# Substitutions in a minibinder against Moraxella AurF

The target was the p-aminobenzoate N-oxygenase AurF from Moraxella.

Target sequence: MKTVADVQTILKKLSKYWQQNATVHTFDGDYDDIEFFADKKDFAECLLPFANHDAWLNAPQPKKDACLSYAWILYNMKTVYIECDVVTPACENILKYPPNTENLADVQKVIAEALLDEALHTKMSIGACNYIYQKRNLPHLGENNFYLSQ

Starting minibinder: GNFFYDEKRAKRRFEAFKKFMLEDFPGNENLEWILDSSYEYDLRVVKADSKKEIKELQEEYEQKMRDRNPEAQSLEYQIMLVMIVFIILDAFLF

A model of the two together, with the target as the first chain:
């Protein structure tokens, strides 16, 4: 890879992809008006690693339904943790200690858009959890039991 | 741990992103390697079971990127890597 010139062109291409595909243009993370369908499953059964295990296949349907609701909740909580542990620290460091470069404005814009999109993703994921907890009247999981708390 | 992400959908979305990026950089094997390596890193991050594991994966990825492109250690290069990682994480998560 050539030095700055190739990277700058690649960054412009990445920014274009982001502008075309960023979630911030389509959904604001507000669930107040989202219609709830009690009969729809909250998560795809085929995505469960134990979907073909006899214990799952023979489980009572109410337990399976609750498990799918918790799978959705865990998926969204893991999403928040990954974004907070991977994306946020890198973006914050760049904004606090901006590089001395000719492309500073382009860099700052890209990083700010990433932080905005990350914040929206976090809002969406927390909102999705709270929505299902409320609509399914589920006991809340303790945070200390999550895969990343250890 | 195996987790609930739709890996097939994520791979399809990654391949679309990769095609989009490479269409303006035909034959850029270094960019292709970076994209593929970043996908493999993010897949391992999504499957990770602890914060310690994620930190170890991140250090491994950073070293791999330094070793591949030792002369391209500009801040712009680091930002490019952050953006690629974030876009690919979106393919897994959303």
């Amino acid at each position: 890879m050539k030095t700055v010139a190739d990277v700058q062109t690649i960054l412009k291409k990445l920014s274009k992809y982001w502008q075309q595909n960023a979630t911030v243009h389509t959904f604001d993370g507000d669930y107040d008006d989202i219609e709830f369908f009690a009969d729809k499953k909250d998560f795809a059964e085929c995505l469960l690693p134990f979907a073909n295990h006899d214990a799952w296949l023979n489980a009572p349907q109410p337990k399976k339904d609750a498990c799918l609701s918790y799978a959705w909740i865990l998926y969204n909580m893991k999403t928040v943790y990954i974004e907070c542990d991977v994306v946020t620290p890198a973006c914050e460091n760049i904004l606090k200690y901006p590089p001395n470069t000719e492309n500073l404005a382009d860099v700052q814009k890209v990083i700010a858009e990433a932080l905005l999109d990350e914040a929206l993703h976090t809002k969406m994921s927390i909102g999705a959890c709270n929505y299902i907890y409320q609509k399914r009247n589920l006991p809340h999981l303790g945070e200390n039991n999550f895969y990343l708390s250890q | 741990g195996n987790f609930f992400y739709d890996e097939k959908r994520a791979k399809r979305r990654f391949e679309a992103f990769k095609k989009f990026m490479l269409e303006d950089f035909p034959g850029n094997e270094n960019l292709e390697w970076i994209l593929d390596s970043s996908y493999e890193y993010d897949l391992r991050v999504v499957k990770a079971d602890s914060k310690k594991e994620i930190k170890e994966l991140q250090e491994e990825y950073e070293q791999k990127m330094r070793d591949r492109n030792p002369e391209a250690q500009s801040l712009e290069y680091q930002i490019m890597l952050v953006m690629i990682v974030f876009i690919i994480l979106d393919a897994f998560l959303f």

Every structure and binding outcome described here was predicted by computation, and none was measured.

## 1. p.Phe20Gln

This mutant performed about as well in silico as the starting design, which remained the baseline. In binder helix 1, Phe20 lay against target Lys13, Lys16 and Tyr17. Glutamine kept only the Tyr17 packing and the backbone hydrogen bond to Lys13, suggesting that the ring was dispensable.

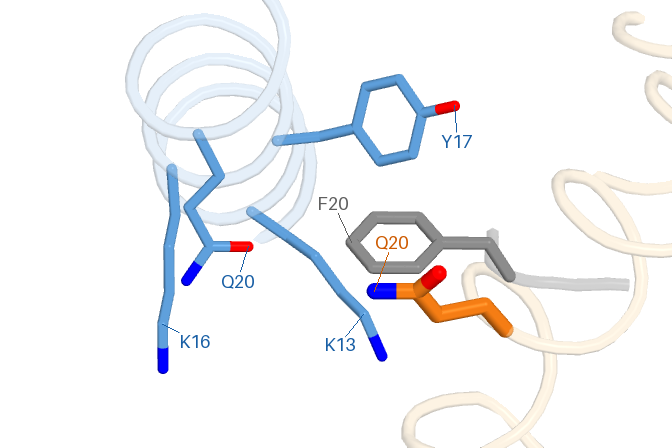
The p.Phe20Gln site, with the old side chain in gray, the new one in orange and target Lys13, Lys16 and Tyr17 in blue. Throughout, dashed lines are the polar contacts of just the one model drawn; the description keeps to bonds found in a majority of the models.

## 2. p.Phe20Glu

Glutamate at the same position was predicted to destabilize the complex. The mutant could not be placed reliably on the target, so no contacts were available to explain why it fared worse than the similarly sized glutamine.

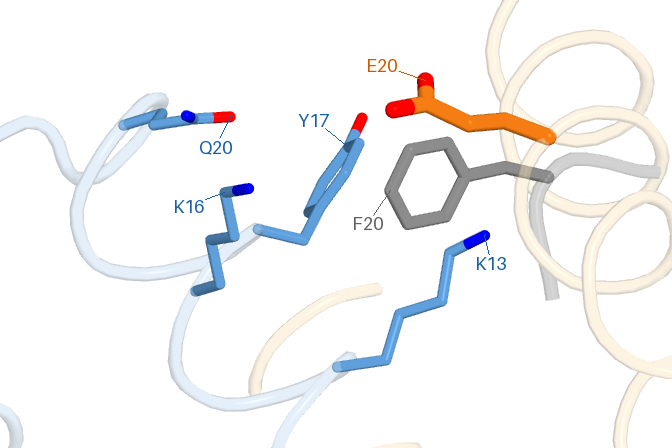
Binder p.Phe20Glu beside target Lys13, Lys16 and Tyr17.

## 3. p.Leu75Pro

The proline mutant outperformed the baseline in silico and replaced it. Both the old and new residues, in binder helix 4, touched target Pro99. Elsewhere, binder Val46 gained packing with target Ile82, and binder Glu76 with target Val4. Proline restricts the backbone and may have seated the helix more favorably, though the local contact did not explain the gain.

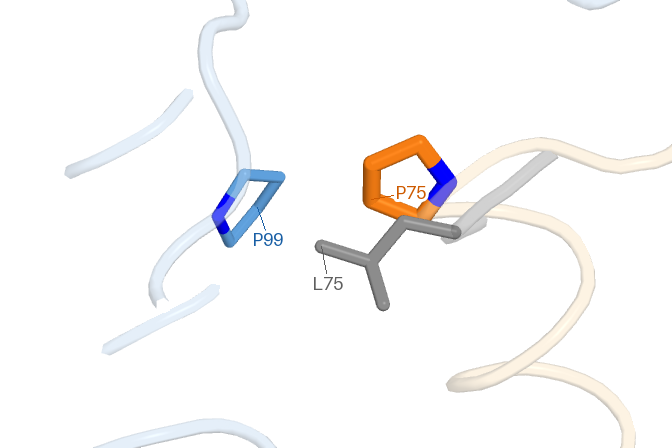
Binder p.Leu75Pro next to target Pro99.

## 4. p.Lys51Arg

Predicted stability was essentially unchanged, and the substitution was dropped. Lys51 in binder helix 3 rested against target Asp85 and Leu148. Arginine formed a salt bridge with Asp85 but left Leu148, plausibly an even trade.

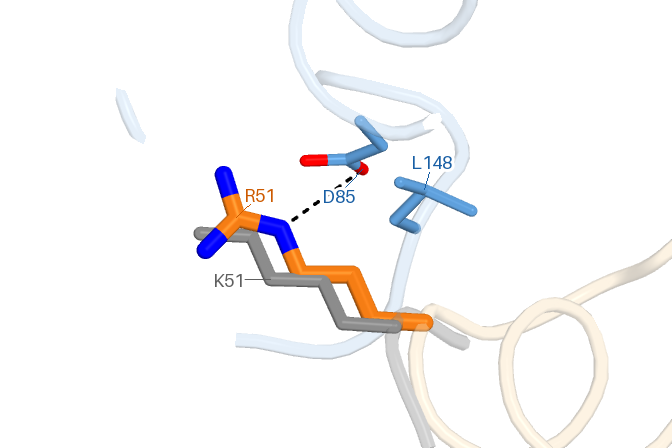
The p.Lys51Arg site with target Asp85 and Leu148.

## 5. p.Phe25Glu/p.Ala72Leu

This pair of loop substitutions matched the baseline in silico and was not kept. Binder Phe25 had covered target Thr9, Ile10 and Lys13, whereas glutamate reached only Ile10. Binder Ala72 had only grazed target Met1, while leucine met Met1, Lys2, Thr3 and Val7. Packing gained in one loop may have offset packing lost in the other.

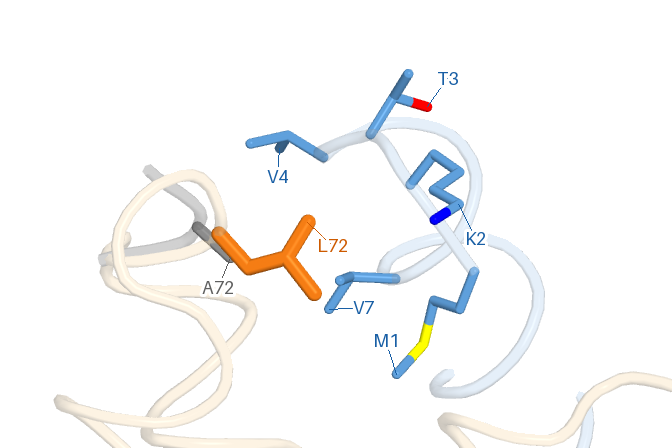
Binder p.Ala72Leu near target Met1, Lys2, Thr3 and Val7.

## 6. p.Asp90Tyr

The tyrosine mutant was expected to be a weaker binder than the baseline. Asp90 in binder helix 4 sat close to the like charges of target Glu83 and Asp117. Tyrosine removed that repulsion and contacted target Trp18, Glu83, Glu118 and His121. However, binder Phe4, Phe25 and Val46 lost their packing with target Ala71, Lys13 and Ile82, respectively. Accommodating the large ring may have disturbed the wider fit.

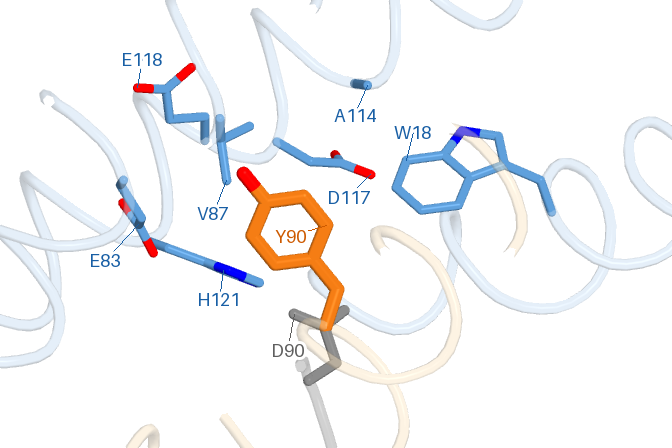
Binder p.Asp90Tyr among target Trp18, Glu83, Asp117, Glu118 and His121.

## 7. p.Ile79Leu/p.Phe86Thr

Together, these helix 4 substitutions were predicted to be neutral, so the baseline stood. At binder position 79, leucine kept target Val107 and Ile111 and exchanged Ile94 for Leu11. Binder Phe86 had touched target Trp18, Val87, Ala114, Asp117 and Glu118, of which threonine retained only Trp18. Tolerance of that loss hinted that a phenyl ring contributed little in this partly acidic pocket, although leucine could have compensated.

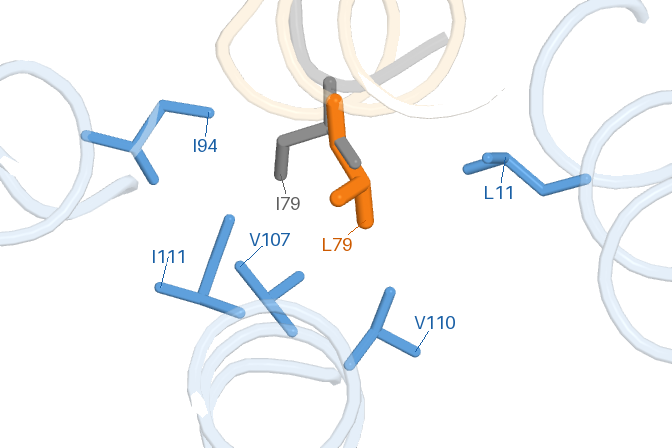
The p.Ile79Leu site with target Leu11, Ile94, Val107 and Ile111.

## 8. p.Asp6Gln/p.Phe17Ile

In silico, this mutant underperformed the baseline. Binder loop residue 6 moved from target Leu47 to Tyr75, and binder Leu93 lost its backbone hydrogen bond to that tyrosine. In helix 1, binder Phe17 had spanned target Leu14 and Tyr17, but isoleucine reached only Tyr17. Either substitution could have been responsible.

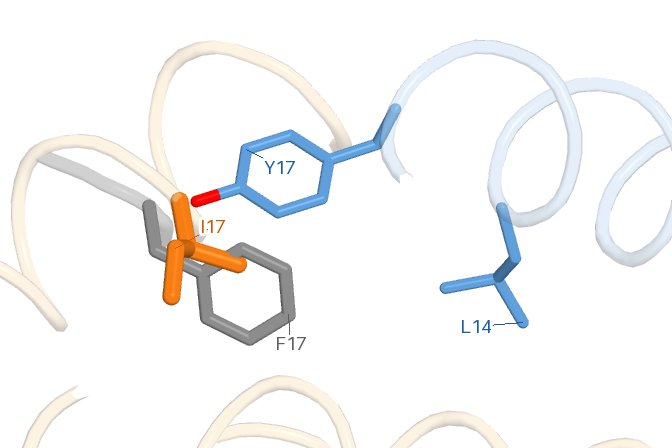
Binder p.Phe17Ile facing target Leu14 and Tyr17.

## 9. p.Phe94His

Histidine at the binder's C-terminus left expected binding about the same, and the baseline did not change. Phe94 had leaned on target Thr79 and His121. Histidine gave up Thr79 but hydrogen-bonded to target Glu83 and His121, so polar contacts apparently replaced nonpolar packing at similar value.

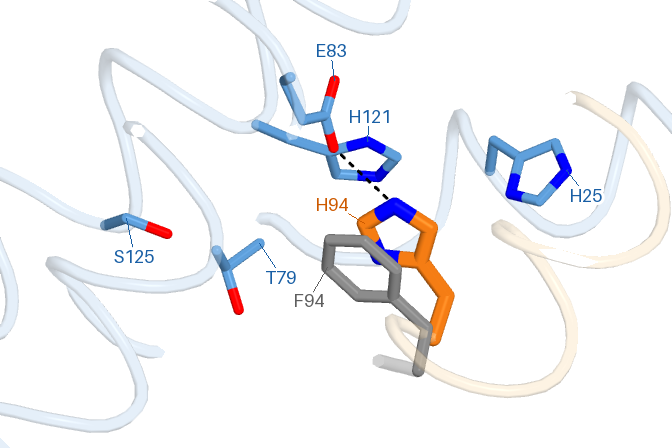
The p.Phe94His site with target Thr79, Glu83 and His121.

## 10. p.Gly1Asp/p.Met80Phe

This combination was predicted to destabilize the complex. Binder Gly1 had scarcely reached target Lys78, and aspartate made no lasting contact. Met80 in binder helix 4 had nestled among target Met1, Val7, Ile10 and Leu11, whereas phenylalanine met only Ile10 and Leu14. A rigid ring may follow this surface less well than flexible methionine, but neither substitution was tested alone.

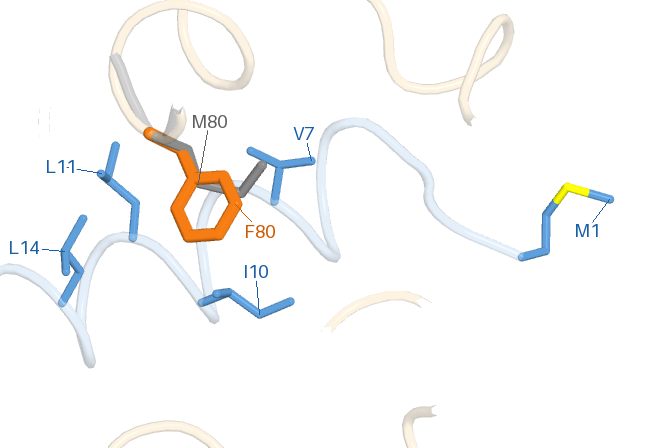
Binder p.Met80Phe with target Met1, Val7, Ile10, Leu11 and Leu14.

## 11. p.Phe20Asp/p.Ile79Val

The mutant came out level with the baseline in silico and was set aside. Binder Asp20 stayed against target Tyr17 and formed a salt bridge with target Lys13, while binder Glu23 lost its own bridge to that lysine. Binder Val79 kept target Ile94 and Val107 but no longer reached Ile111. The result argued against negative charge alone explaining the outcome of p.Phe20Glu.

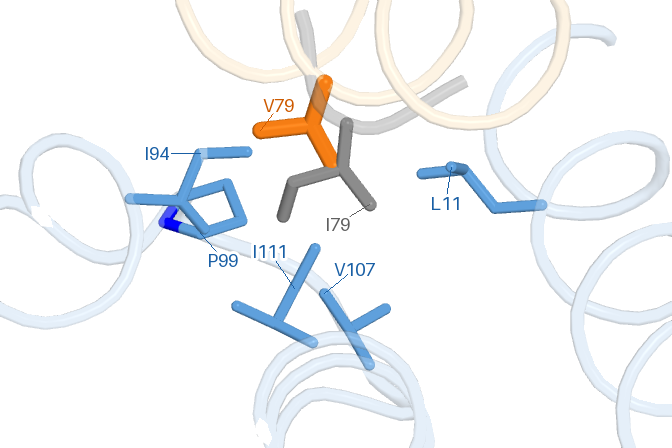
Binder p.Ile79Val near target Ile94, Val107 and Ile111.

## 12. p.Asp6Trp

Tryptophan in this loop was expected to make a weaker binder. It preserved aspartate's contact with target Leu47 and added Tyr75, but binder Leu93 lost its backbone hydrogen bond to that tyrosine, and binder Phe4 left target Ala71. The same losses accompanied Gln6 in mutant 8, suggesting that longer side chains here crowded the contacts around target Tyr75.

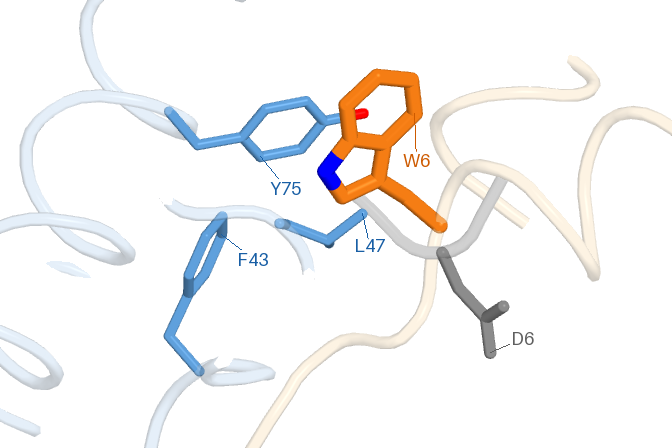
The p.Asp6Trp site with target Phe43, Leu47 and Tyr75, the old binder superimposed on the new pose.

## 13. p.Phe20Glu/p.Met83Leu

These substitutions underperformed in silico. Binder Glu20 kept the backbone hydrogen bond to target Lys13 but packed only against Tyr17. In helix 4, binder Leu83 touched target Leu14 and Val110 just as methionine had. The salt bridge from binder Glu23 to target Lys13 disappeared, as did the hydrogen bond from binder Leu93 to target Tyr75. Glutamate had already fared poorly alone, so leucine's effect remained unclear.

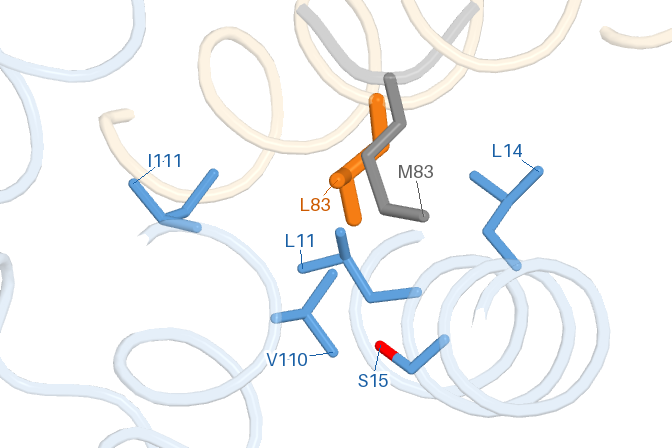
Binder p.Met83Leu beside target Leu14 and Val110.

## 14. p.Met21Ala/p.Asp90Arg

The prediction for this pair was a destabilized complex. Shortening binder Met21 in helix 1 removed nearly all its packing with target Lys13 and Leu14. Binder Arg90 replaced charge repulsion with a salt bridge to target Asp117, hydrogen-bonded to the backbone of Asn21 and touched His121. Yet the binder shifted, losing the same distant contacts as with p.Asp90Tyr. Bulk at position 90 was again a plausible cause, though alanine may have contributed.

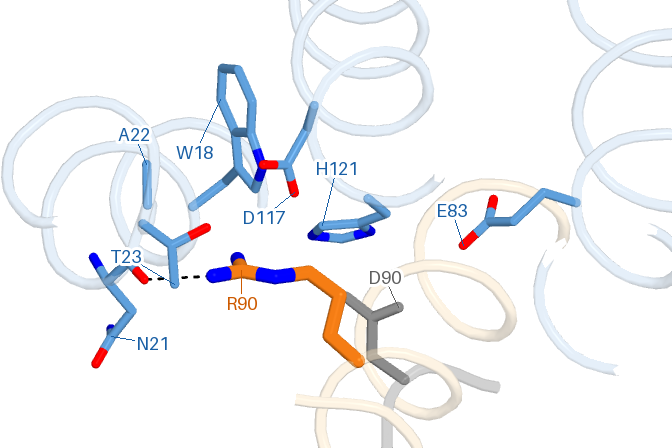
Binder p.Asp90Arg among target Asn21, Glu83, Asp117 and His121.

## 15. p.Phe86Lys/p.Phe94His

This mutant was predicted to stabilize the complex, and both substitutions entered the baseline. Binder Lys86 retained phenylalanine's packing with target Trp18 and Val87 while forming salt bridges to Asp117 and Glu118. Binder His94 again hydrogen-bonded to target Glu83 and His121. Because histidine alone had been neutral, the gain probably came from lysine, by itself or in concert with histidine. Its hydrocarbon stem and charged tip appeared to suit a pocket that was both nonpolar and acidic.

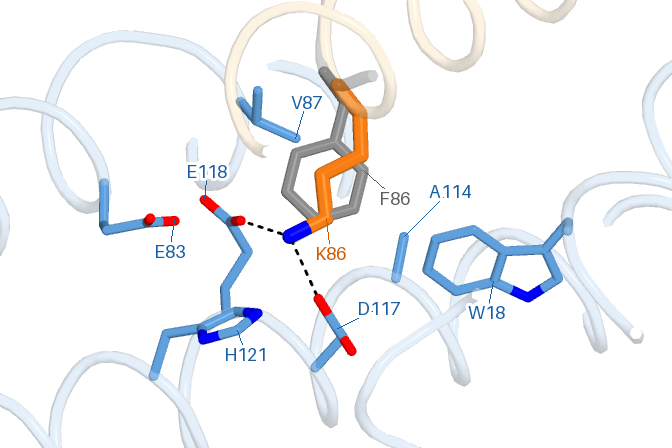
The p.Phe86Lys site with target Trp18, Val87, Asp117 and Glu118.

## 16. p.Ile79Ala

The alanine mutant was expected to be a stronger binder than the new baseline and was kept. Binder Ile79 had contacted target Ile94 and Val107, while alanine met Ile94 and Ile111. Binder Val82 and Met83 also reached target Ile111, and binder Pro75 moved from target Pro99 to Tyr97. The small side chain may have let helix 4 settle closer, outweighing a lost hydrogen bond between binder Glu76 and target Thr101. Leucine and valine, tried only in pairs on an earlier baseline, perhaps remained too bulky for this.

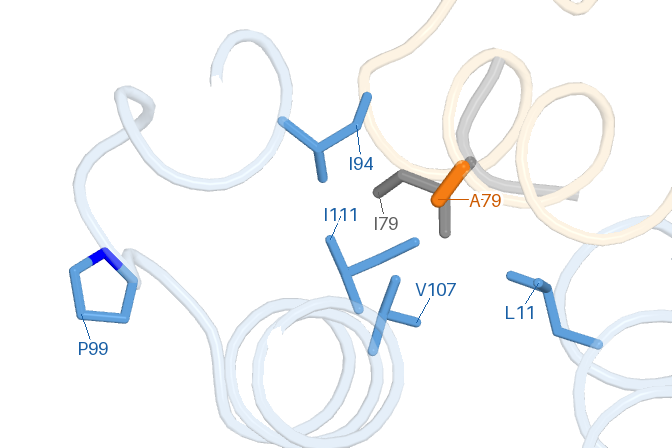
Binder p.Ile79Ala with target Ile94, Pro99, Val107 and Ile111.

## What AurF wants from a binder

The best design carried p.Leu75Pro/p.Ile79Ala/p.Phe86Lys/p.Phe94His. It outperformed the start in silico by a large margin, and its interface was predicted with confidence.

Final minibinder: GNFFYDEKRAKRRFEAFKKFMLEDFPGNENLEWILDSSYEYDLRVVKADSKKEIKELQEEYEQKMRDRNPEAQSPEYQAMLVMIVKIILDAFLH

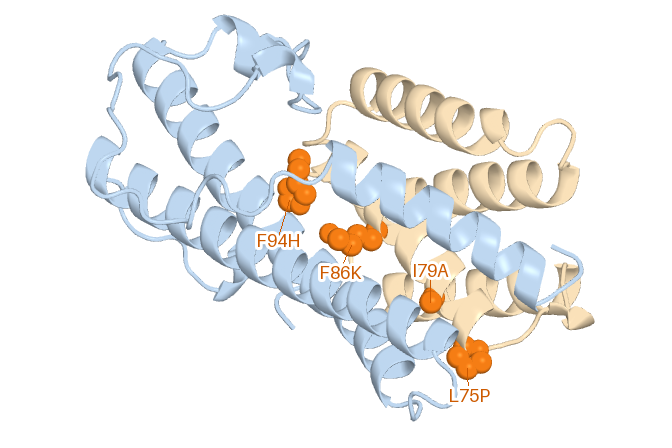
The whole final complex, with the target in pale blue, the binder in pale orange and the substituted side chains as orange spheres.

Binder helix 4 carried much of the interface. There, the predictions favored proline at 75, a small side chain at 79, flexible methionine at 80 and lysine at 86 to meet target Asp117 and Glu118. Binder Phe17, Met21 and Phe25 covered the target helix from Thr9 to Tyr17, and no mutant that trimmed them came out ahead, though each also carried another substitution. Binder position 94 accepted phenylalanine or histidine, and position 51 lysine or arginine.

The predictions disfavored glutamate at binder position 20 and the larger replacements tried for binder Asp6 and Asp90, even those that relieved charge repulsion. Overall, they favored side chains that matched the local chemistry while leaving the rest of the binder seated.